The binder covers a two-part surface on an N-acetyltransferase from Trueperella: a stretch of β-sheet with both charged and nonpolar side chains, and a largely hydrophobic helix and tail at the C-terminus. The binder is a nanobody, numbered sequentially along its chain, as is the target. All structures here are modeled, and every effect on binding is a prediction, not a measurement.

Target sequence: MPLRVEHNEAQARFEIFANDERVGLVEYVRNGDAVIFTHTEVSPSVSGQGVGTALVRSALDDVRERGLTAVPICPFVVGYLEKHIGDYRAEGGKVRGATSEDYALILW

Starting nanobody: EVQLVESGGGVVQPGRSLRLSCAASGFASSDSVMHWVRQAPGKGLEWIGNIDPDGGTAYNPSLKSLVTISRDDSTNTLYLQMNSLRAEDTAIYYCARIQYSTLDSPRRPYWGKGTLVTVSS

Computed backbone of the complex, before any changes:
């Protein structure tokens, strides 16, 4: 099943398509060099097929390539990074934990 | 209809404890991450902490020793326990929930109207 990830910068999210149908998204809030990941959604129709992992990997790769700092809040991104943070940092990725200011920002 | 209603605020002496409530309706509070935030007079919003569907909590590190968040699923009510209150804890306290985007619906935050806590000698 061909998967394609697009960065929808106008909507502050990455979107994943299967057979040209949008089947998932990960949203963020941008503050300076921080990309604060707030929510991940994957269609039930593709559940359990690694779609969410592919989406988050691609989003984090983009953040790394841009030299920005990933800030995980949503549980899916937190869980992904719990498994992959060593490799991500070794490849030049920057990650920090969410602060109280990040949480106040995303509630607005 | 989603509603969040805070209560339990009032005037309290420094050093005392106070428990705030947030009555949720229109959704099960156990299905969402629920947050407490506050705003002191003339200040910006300050995040206090949250509780997730599994009962896990996270707190603002500067407040962690002073506050506890809990939830009663049978009454659909969220609580904020505050101990050793100080004058700087004077604020309007809010509970909040984010309804996250779906593939077809935009993200929507929900806030209560707040409850005022005044810590005064």
């Amino acid at each position: 099943m061909p998967l394609r990830v697009e960065h929808n910068e106008a909507q502050a999210r990455f979107e994943i398509f299967a057979n040209d149908e949008r089947v998932g998204l990960v949203e963020y809030v941008r503050n300076g060099d921080a990309v604060i990941f707030t929510h991940t959604e994957v269609s039930p129709s593709v559940s359990g097929q690694g779609v969410g992992t592919a989406l988050v990997r691609s989003a984090l790769d983009d953040v790394r390539e841009r030299g920005l700092t990933a800030v995980p809040i949503c549980p899916f991104v937190v869980g992904y990074l719990e498994k992959h943070i060593g490799d991500y940092r070794a490849e030049g990725g920057k990650v920090r934990g969410a602060t109280s200011e990040d949480y106040a920002l995303i509630l607005w | 209809e989603v509603q969040l209603v805070e209560s339990g605020g009032g005037v309290v002496q420094p050093g005392r404890s106070l428990r705030l409530s947030c009555a949720a309706s229109g959704f099960a509070s156990s299905d969402s991450v629920m947050h407490w935030v506050r705003q002191a007079p003339g200040k910006g919003l300050e995040w206090i902490g949250n509780i997730d569907p599994d009962g896990g909590t996270a707190y603002n590190p500067s407040l962690k020793s002073l506050v506890t968040i809990s939830r009663d699923d049978s009454t659909n009510t969220l609580y904020l326990q505050m101990n050793s209150l100080r004058a700087e804890d004077t604020a309007i306290y809010y509970c909040a929930r984010i309804q996250y985007s779906t593939l077809d619906s935009p993200r929507r935050p929900y806030w209560g109207k707040g409850t005022l806590v005044t810590v005064s000698s």

At the start, the nanobody's CDR3 loop lies against the sheet, while its His35, Ile98 and several framework residues meet the C-terminal region. Each step makes one or more replacements in the incumbent, the best design so far.

What does Y100H in CDR3 do? The variant ranks lower and is set aside. The binder's Tyr100 rests against target Thr38 and His39, and histidine offers a smaller, more polar ring. Reduced packing may be the cost in this background, but the variant has no reliable modeled position in which to check.

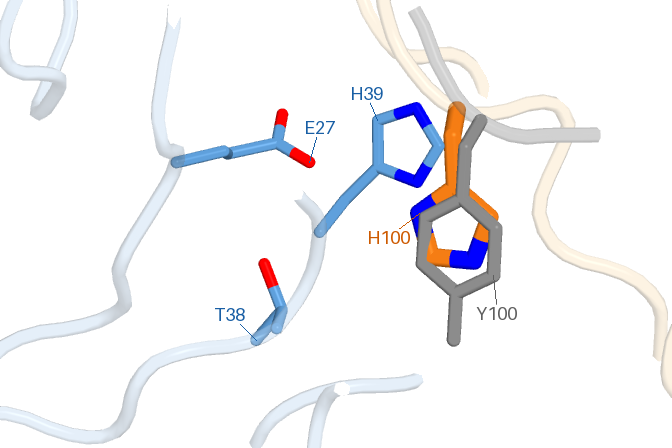
Y100H is shown near target Glu27, Thr38 and His39, with the old side chain gray, the new one orange and target residues blue. Each close-up shows one of several predicted models, with close polar atoms joined by dashes; a bond that most other predictions lack is treated as absent in the text.

How does N50T in CDR2 fare alongside L103A in CDR3? Computed binding goes down. The binder's Asn50 only grazes target Tyr103, whereas its Leu103 lies across the target strand from Arg22 to Leu25 and reaches Ser43. Alanine could keep the backbone hydrogen bond to target Arg22 but would cover much less surface. That is a plausible cause, although the new contacts are uncertain and neither replacement is tested alone.

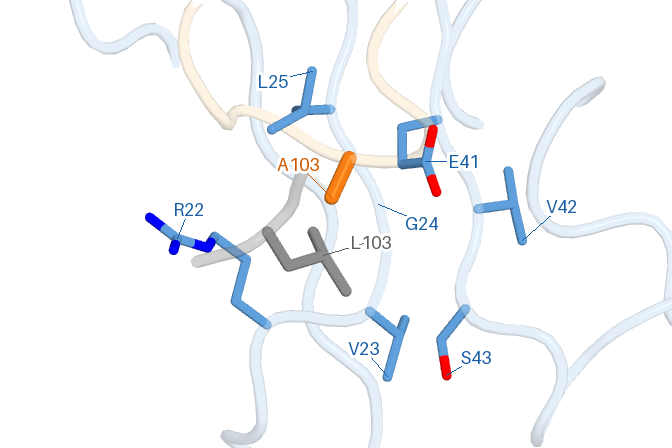
L103A is laid onto the incumbent's pose beside target Arg22 through Leu25 and Ser43.

Suppose CDR1 takes H35I while CDR3 takes I98N and T102L: what follows? This is a predicted loss. The binder's His35 and Ile98 both touch target Leu107, and its Thr102 skims target Leu25 and Glu41. A polar asparagine may be a poor neighbor for leucine, but with no dependable model of the complex, the other replacements remain suspects too.

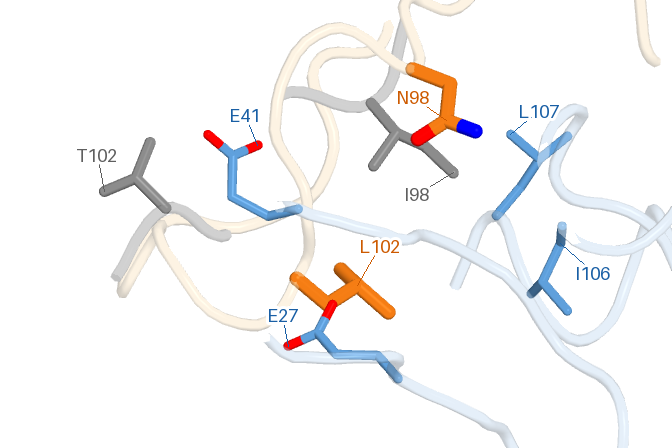
I98N and T102L are overlaid on the incumbent's pose with target Glu27, Glu41, Ile106 and Leu107.

What comes of combining N50I, I98M and S101R? The combination underperforms in silico. In the incumbent, CDR3 Ser101 hydrogen-bonds to target Glu27 and has a backbone hydrogen bond with target His39. Arginine complements glutamate in charge, yet may be too long for a place where serine already reaches. The variant cannot be placed reliably, and the changes near target Tyr103 and Leu107 could also contribute.

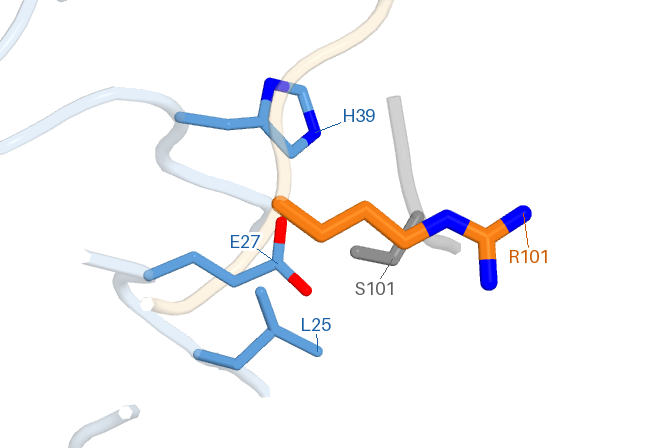
S101R is superimposed on the incumbent's pose near target Leu25, Glu27 and His39.

Where does A28T paired with Y100H land? It ranks below the incumbent. Ala28, in the binder's CDR1, has no lasting contact with the target. The new arrangement is uncertain, but threonine there evidently does not make up for exchanging the tyrosine that lies against target Thr38 and His39.

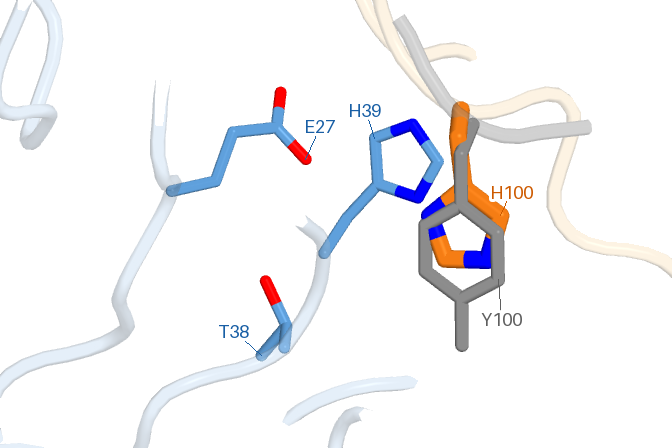
Y100H appears with target Glu27, Thr38 and His39.

What is the effect of Q99K and L103F, both in CDR3? The pair brings a predicted loss. The binder's Gln99 makes no steady contact, so lysine adds a charge with no evident partner. Phenylalanine keeps binder position 103 hydrophobic but presents a broader, stiffer shape to the target strand. Without a trustworthy pose, the contacts do not say which change matters.

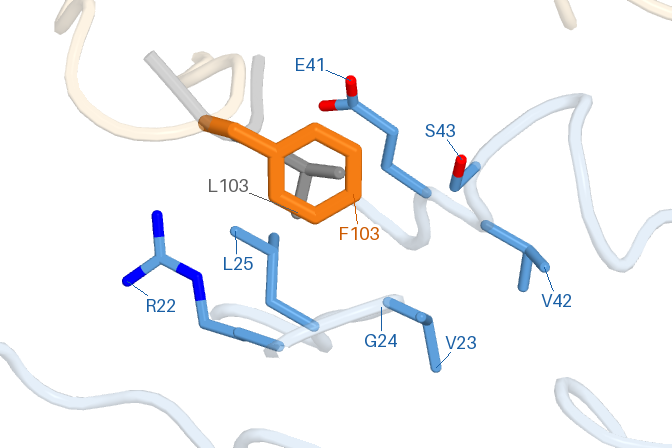
L103F is shown beside target Arg22 through Leu25 and Glu41 through Ser43.

How do H35M, I98W and S101K perform together? Computed binding falls. Methionine and a bulky tryptophan replace the binder's His35 and Ile98 next to target Leu107, while a long lysine replaces the serine bonded to target Glu27. Crowding at either site is a reasonable guess, though the model settles on no clear arrangement.

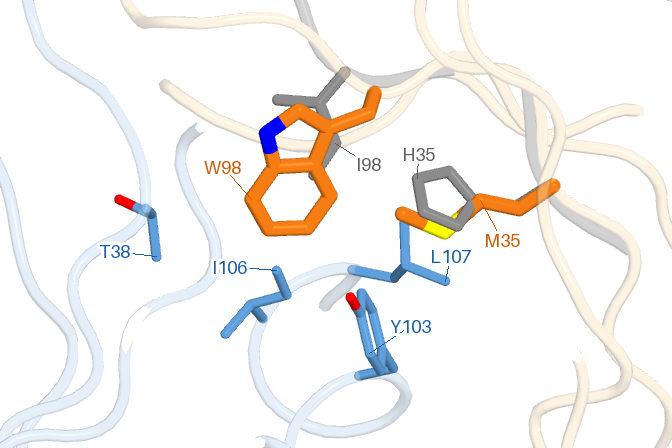
I98W and H35M are laid onto the incumbent's pose with target Thr38, Tyr103, Ile106 and Leu107.

What if Y100H comes with R107K? This variant ranks lower. Arg107, in the binder's CDR3, donates a hydrogen bond to the backbone of target Ile106. Lysine keeps the charge but lacks arginine's flat, branched donor group. Its contacts are unresolved, and since Y100H alone already loses ground, any separate cost of lysine is unknown.

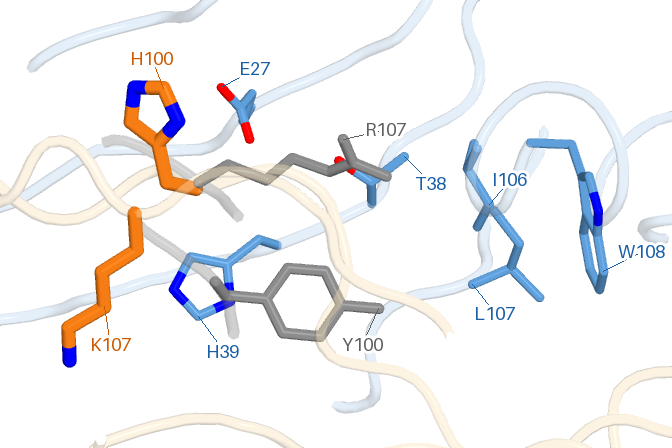
Y100H and R107K are drawn with target Glu27, Thr38, His39 and Ile106 through Trp108.

What happens with H35F, L103T and R107W? The design underperforms in silico. Threonine offers the target strand less nonpolar surface than leucine, tryptophan removes the arginine bonded to target Ile106, and phenylalanine enlarges the ring beside target Leu107. Any of these could matter, and no convincing pose emerges to distinguish them.

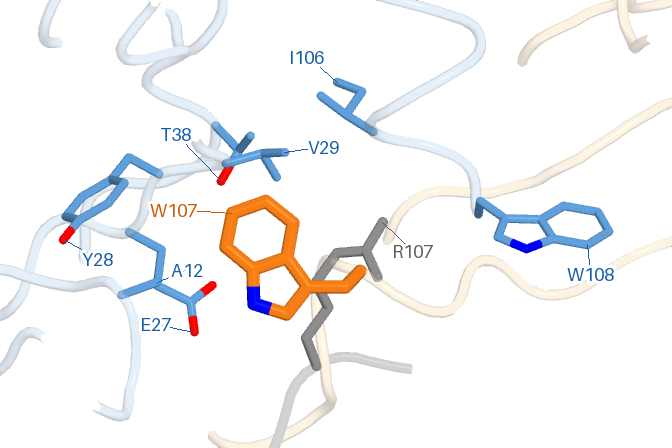
R107W is overlaid on the incumbent's pose near target Glu27, Val29, Thr38, Ile106 and Trp108.

How does N50D fare by itself? It gives a predicted loss. The binder's Asn50 makes only glancing contact with target Tyr103, and aspartate is nearly the same shape. The new geometry is uncertain, but a negative charge may be costly to shield from water beside this hydrophobic helix.

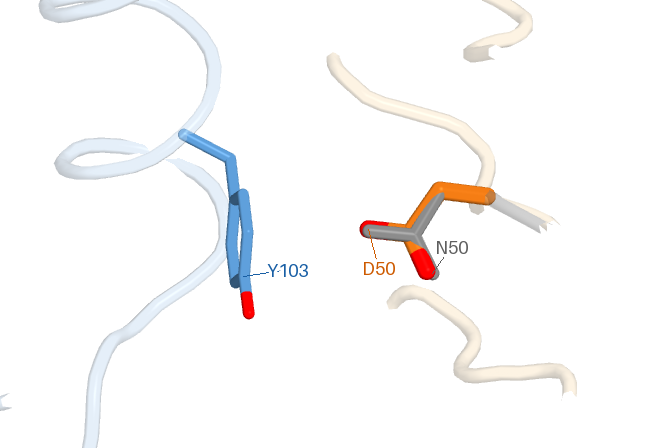
N50D is placed on the incumbent's pose next to target Tyr103.

What results from H35M with T102H? Computed binding drops. Methionine puts a flexible chain where the binder's His35 ring meets target Leu107, and histidine adds bulk where its Thr102 brushes target Leu25 and Glu41. The variant's position is unclear, so the contacts single out neither replacement.

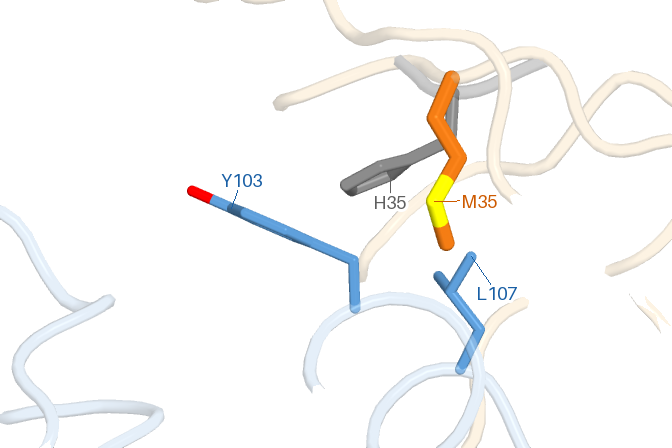
H35M is superimposed on the incumbent's pose with target Tyr103 and Leu107.

How do the neighboring replacements Y100Q and S101R compare with the incumbent? They rank lower, leaving the starting design in place. Glutamine removes the ring against target Thr38 and His39, and arginine removes the small hydroxyl bonded to target Glu27. No firm pose results, but the outcome fits the idea that a positive charge at binder position 101 is no substitute for a close fit.

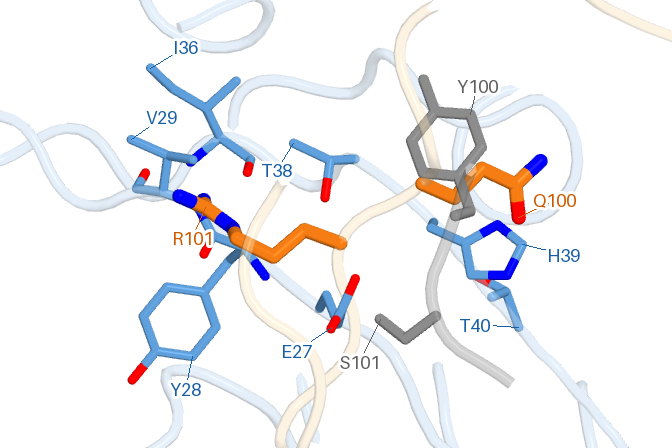
S101R and Y100Q are laid onto the incumbent's pose near target Glu27, Val29, Thr38 and His39.

What does Y100H do together with P109N in CDR3? The pair outperforms the incumbent in silico, and both replacements are carried forward. The binder's Pro109 only brushes target Leu107 and Trp108, whereas Asn109 hydrogen-bonds to the backbone of target Ile106 and Leu107. His100 keeps the packing against target Thr38 and His39 and adds a hydrogen bond to target Glu27. Elsewhere, binder Arg107 gains a salt bridge to that glutamate, and binder Trp111 meets target Trp108.

This variant differs from that of the first step only by P109N, so that replacement makes the difference when His100 is present. Proline cannot donate a hydrogen bond and restricts the backbone, so replacing it probably helps the loop engage the target's tail. Whether histidine beats tyrosine in this setting is untested.

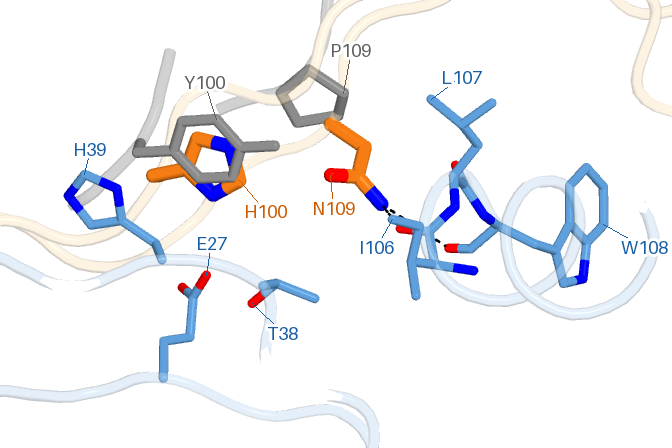
Y100H and P109N are shown with target Glu27, Thr38, His39 and Ile106 through Trp108.

What follows from A58I in CDR2? Computed binding goes up, and Ile58 joins the incumbent. Alanine has no persistent contact here, while the longer isoleucine just reaches target Tyr103. A little extra hydrophobic cover may help, but the touch is light and binder Trp111 loses its packing against target Trp108, so the contacts explain the result only in part.

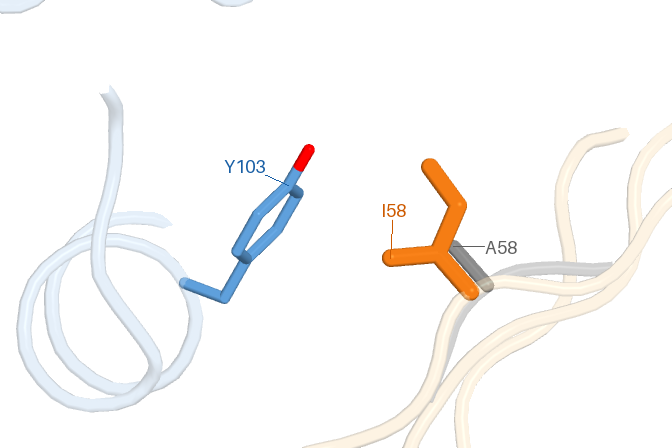
A58I is drawn beside target Tyr103.

How does the design respond to I58F, A96V and N109L? The predicted loss is large, and the incumbent stays. In that incumbent, Asn109 lies against target Leu107 and hydrogen-bonds to the target backbone from Ile106 to Trp108. A leucine side chain cannot make such bonds. Valine also adds bulk at the base of CDR3, where Ala96 grazes target Leu107, as does phenylalanine near target Tyr103. Lost hydrogen bonding is a likely contributor, but the variant has no reliable pose and crowding cannot be excluded.

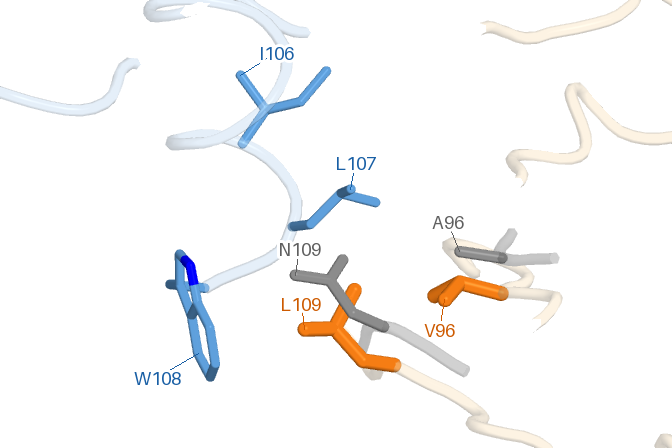
N109L and A96V appear with target Ile106, Leu107 and Trp108.

What do M34I, L103F and N109T do together? They yield a predicted gain, and all three are kept. The binder's Thr109 retains packing and a hydrogen bond to the backbone at target Leu107, though not asparagine's bonds to the flanking residues. Its Phe103 keeps the backbone bond to target Arg22 and covers the strand through Leu25, but does not reach Ser43. Position 34 in CDR1 has no steady target contact before or after.

Nearby, binder His100 now presses against target Glu27, and binder Thr102 trades packing on target Glu41 for a backbone hydrogen bond with target Arg13. Binder Trp111 loses its bond to the backbone of target Leu107. The loop may sit better on the sheet, but no single replacement can take the credit, and L103F also appears in a lower-ranked variant with Q99K.

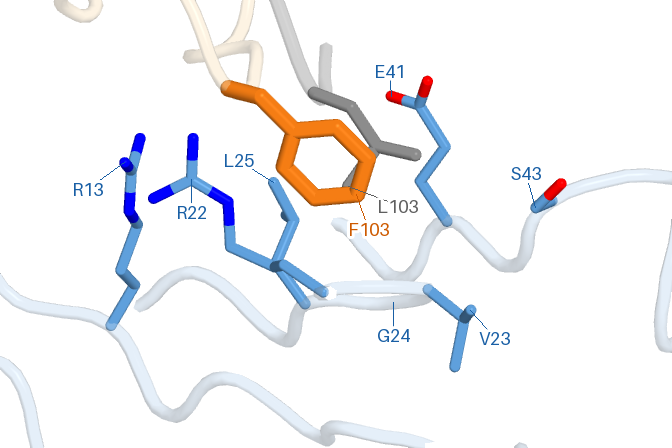
L103F is shown with target Arg13, Arg22 through Leu25, Glu41 and Ser43.

The best design overall carries M34I, A58I, Y100H, L103F and P109T relative to the start. It ranks far higher than the starting nanobody, and its interface is predicted with moderate confidence.

Final nanobody: EVQLVESGGGVVQPGRSLRLSCAASGFASSDSVIHWVRQAPGKGLEWIGNIDPDGGTIYNPSLKSLVTISRDDSTNTLYLQMNSLRAEDTAIYYCARIQHSTFDSPRRTYWGKGTLVTVSS

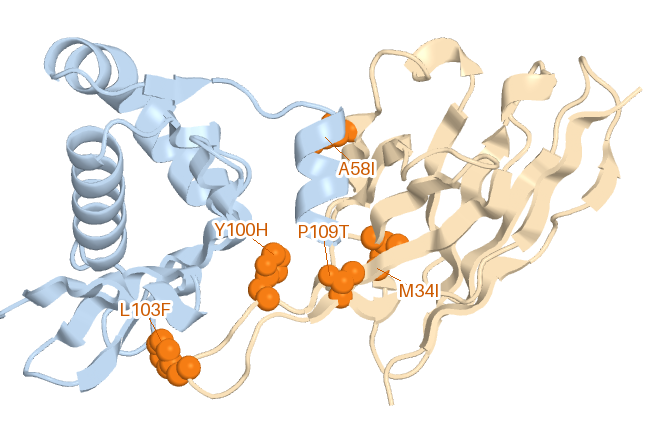
The whole final complex is shown with the target pale blue, the binder pale orange and the side chains that differ from the start as orange spheres.

On the target's sheet, the predictions favor a large hydrophobic side chain at binder position 103, leucine or phenylalanine, lying over target Arg22 through Leu25. Around target Glu27 they favor a polar group of binder residues: a ring that can also hydrogen-bond at 100, a small serine at 101 and a salt-bridging arginine at 107.

At the target's C-terminus, they favor a compact hydrogen-bond donor, asparagine or threonine, at binder position 109, with binder His35, Ile98 and Trp111 surrounding target Leu107. In the framework, Leu45 meets target Trp108, and Trp47 and Asn60 rest on the helix. Isoleucine is preferred to alanine at binder position 58.

The predictions argue against aspartate at binder position 50, and against His100 while proline remains at 109. On weaker evidence, because these changes come only in combinations, they also disfavor long positive side chains at 101, small ones at 103, leucine at 109 and replacement of the binder's His35, Ile98 or Arg107.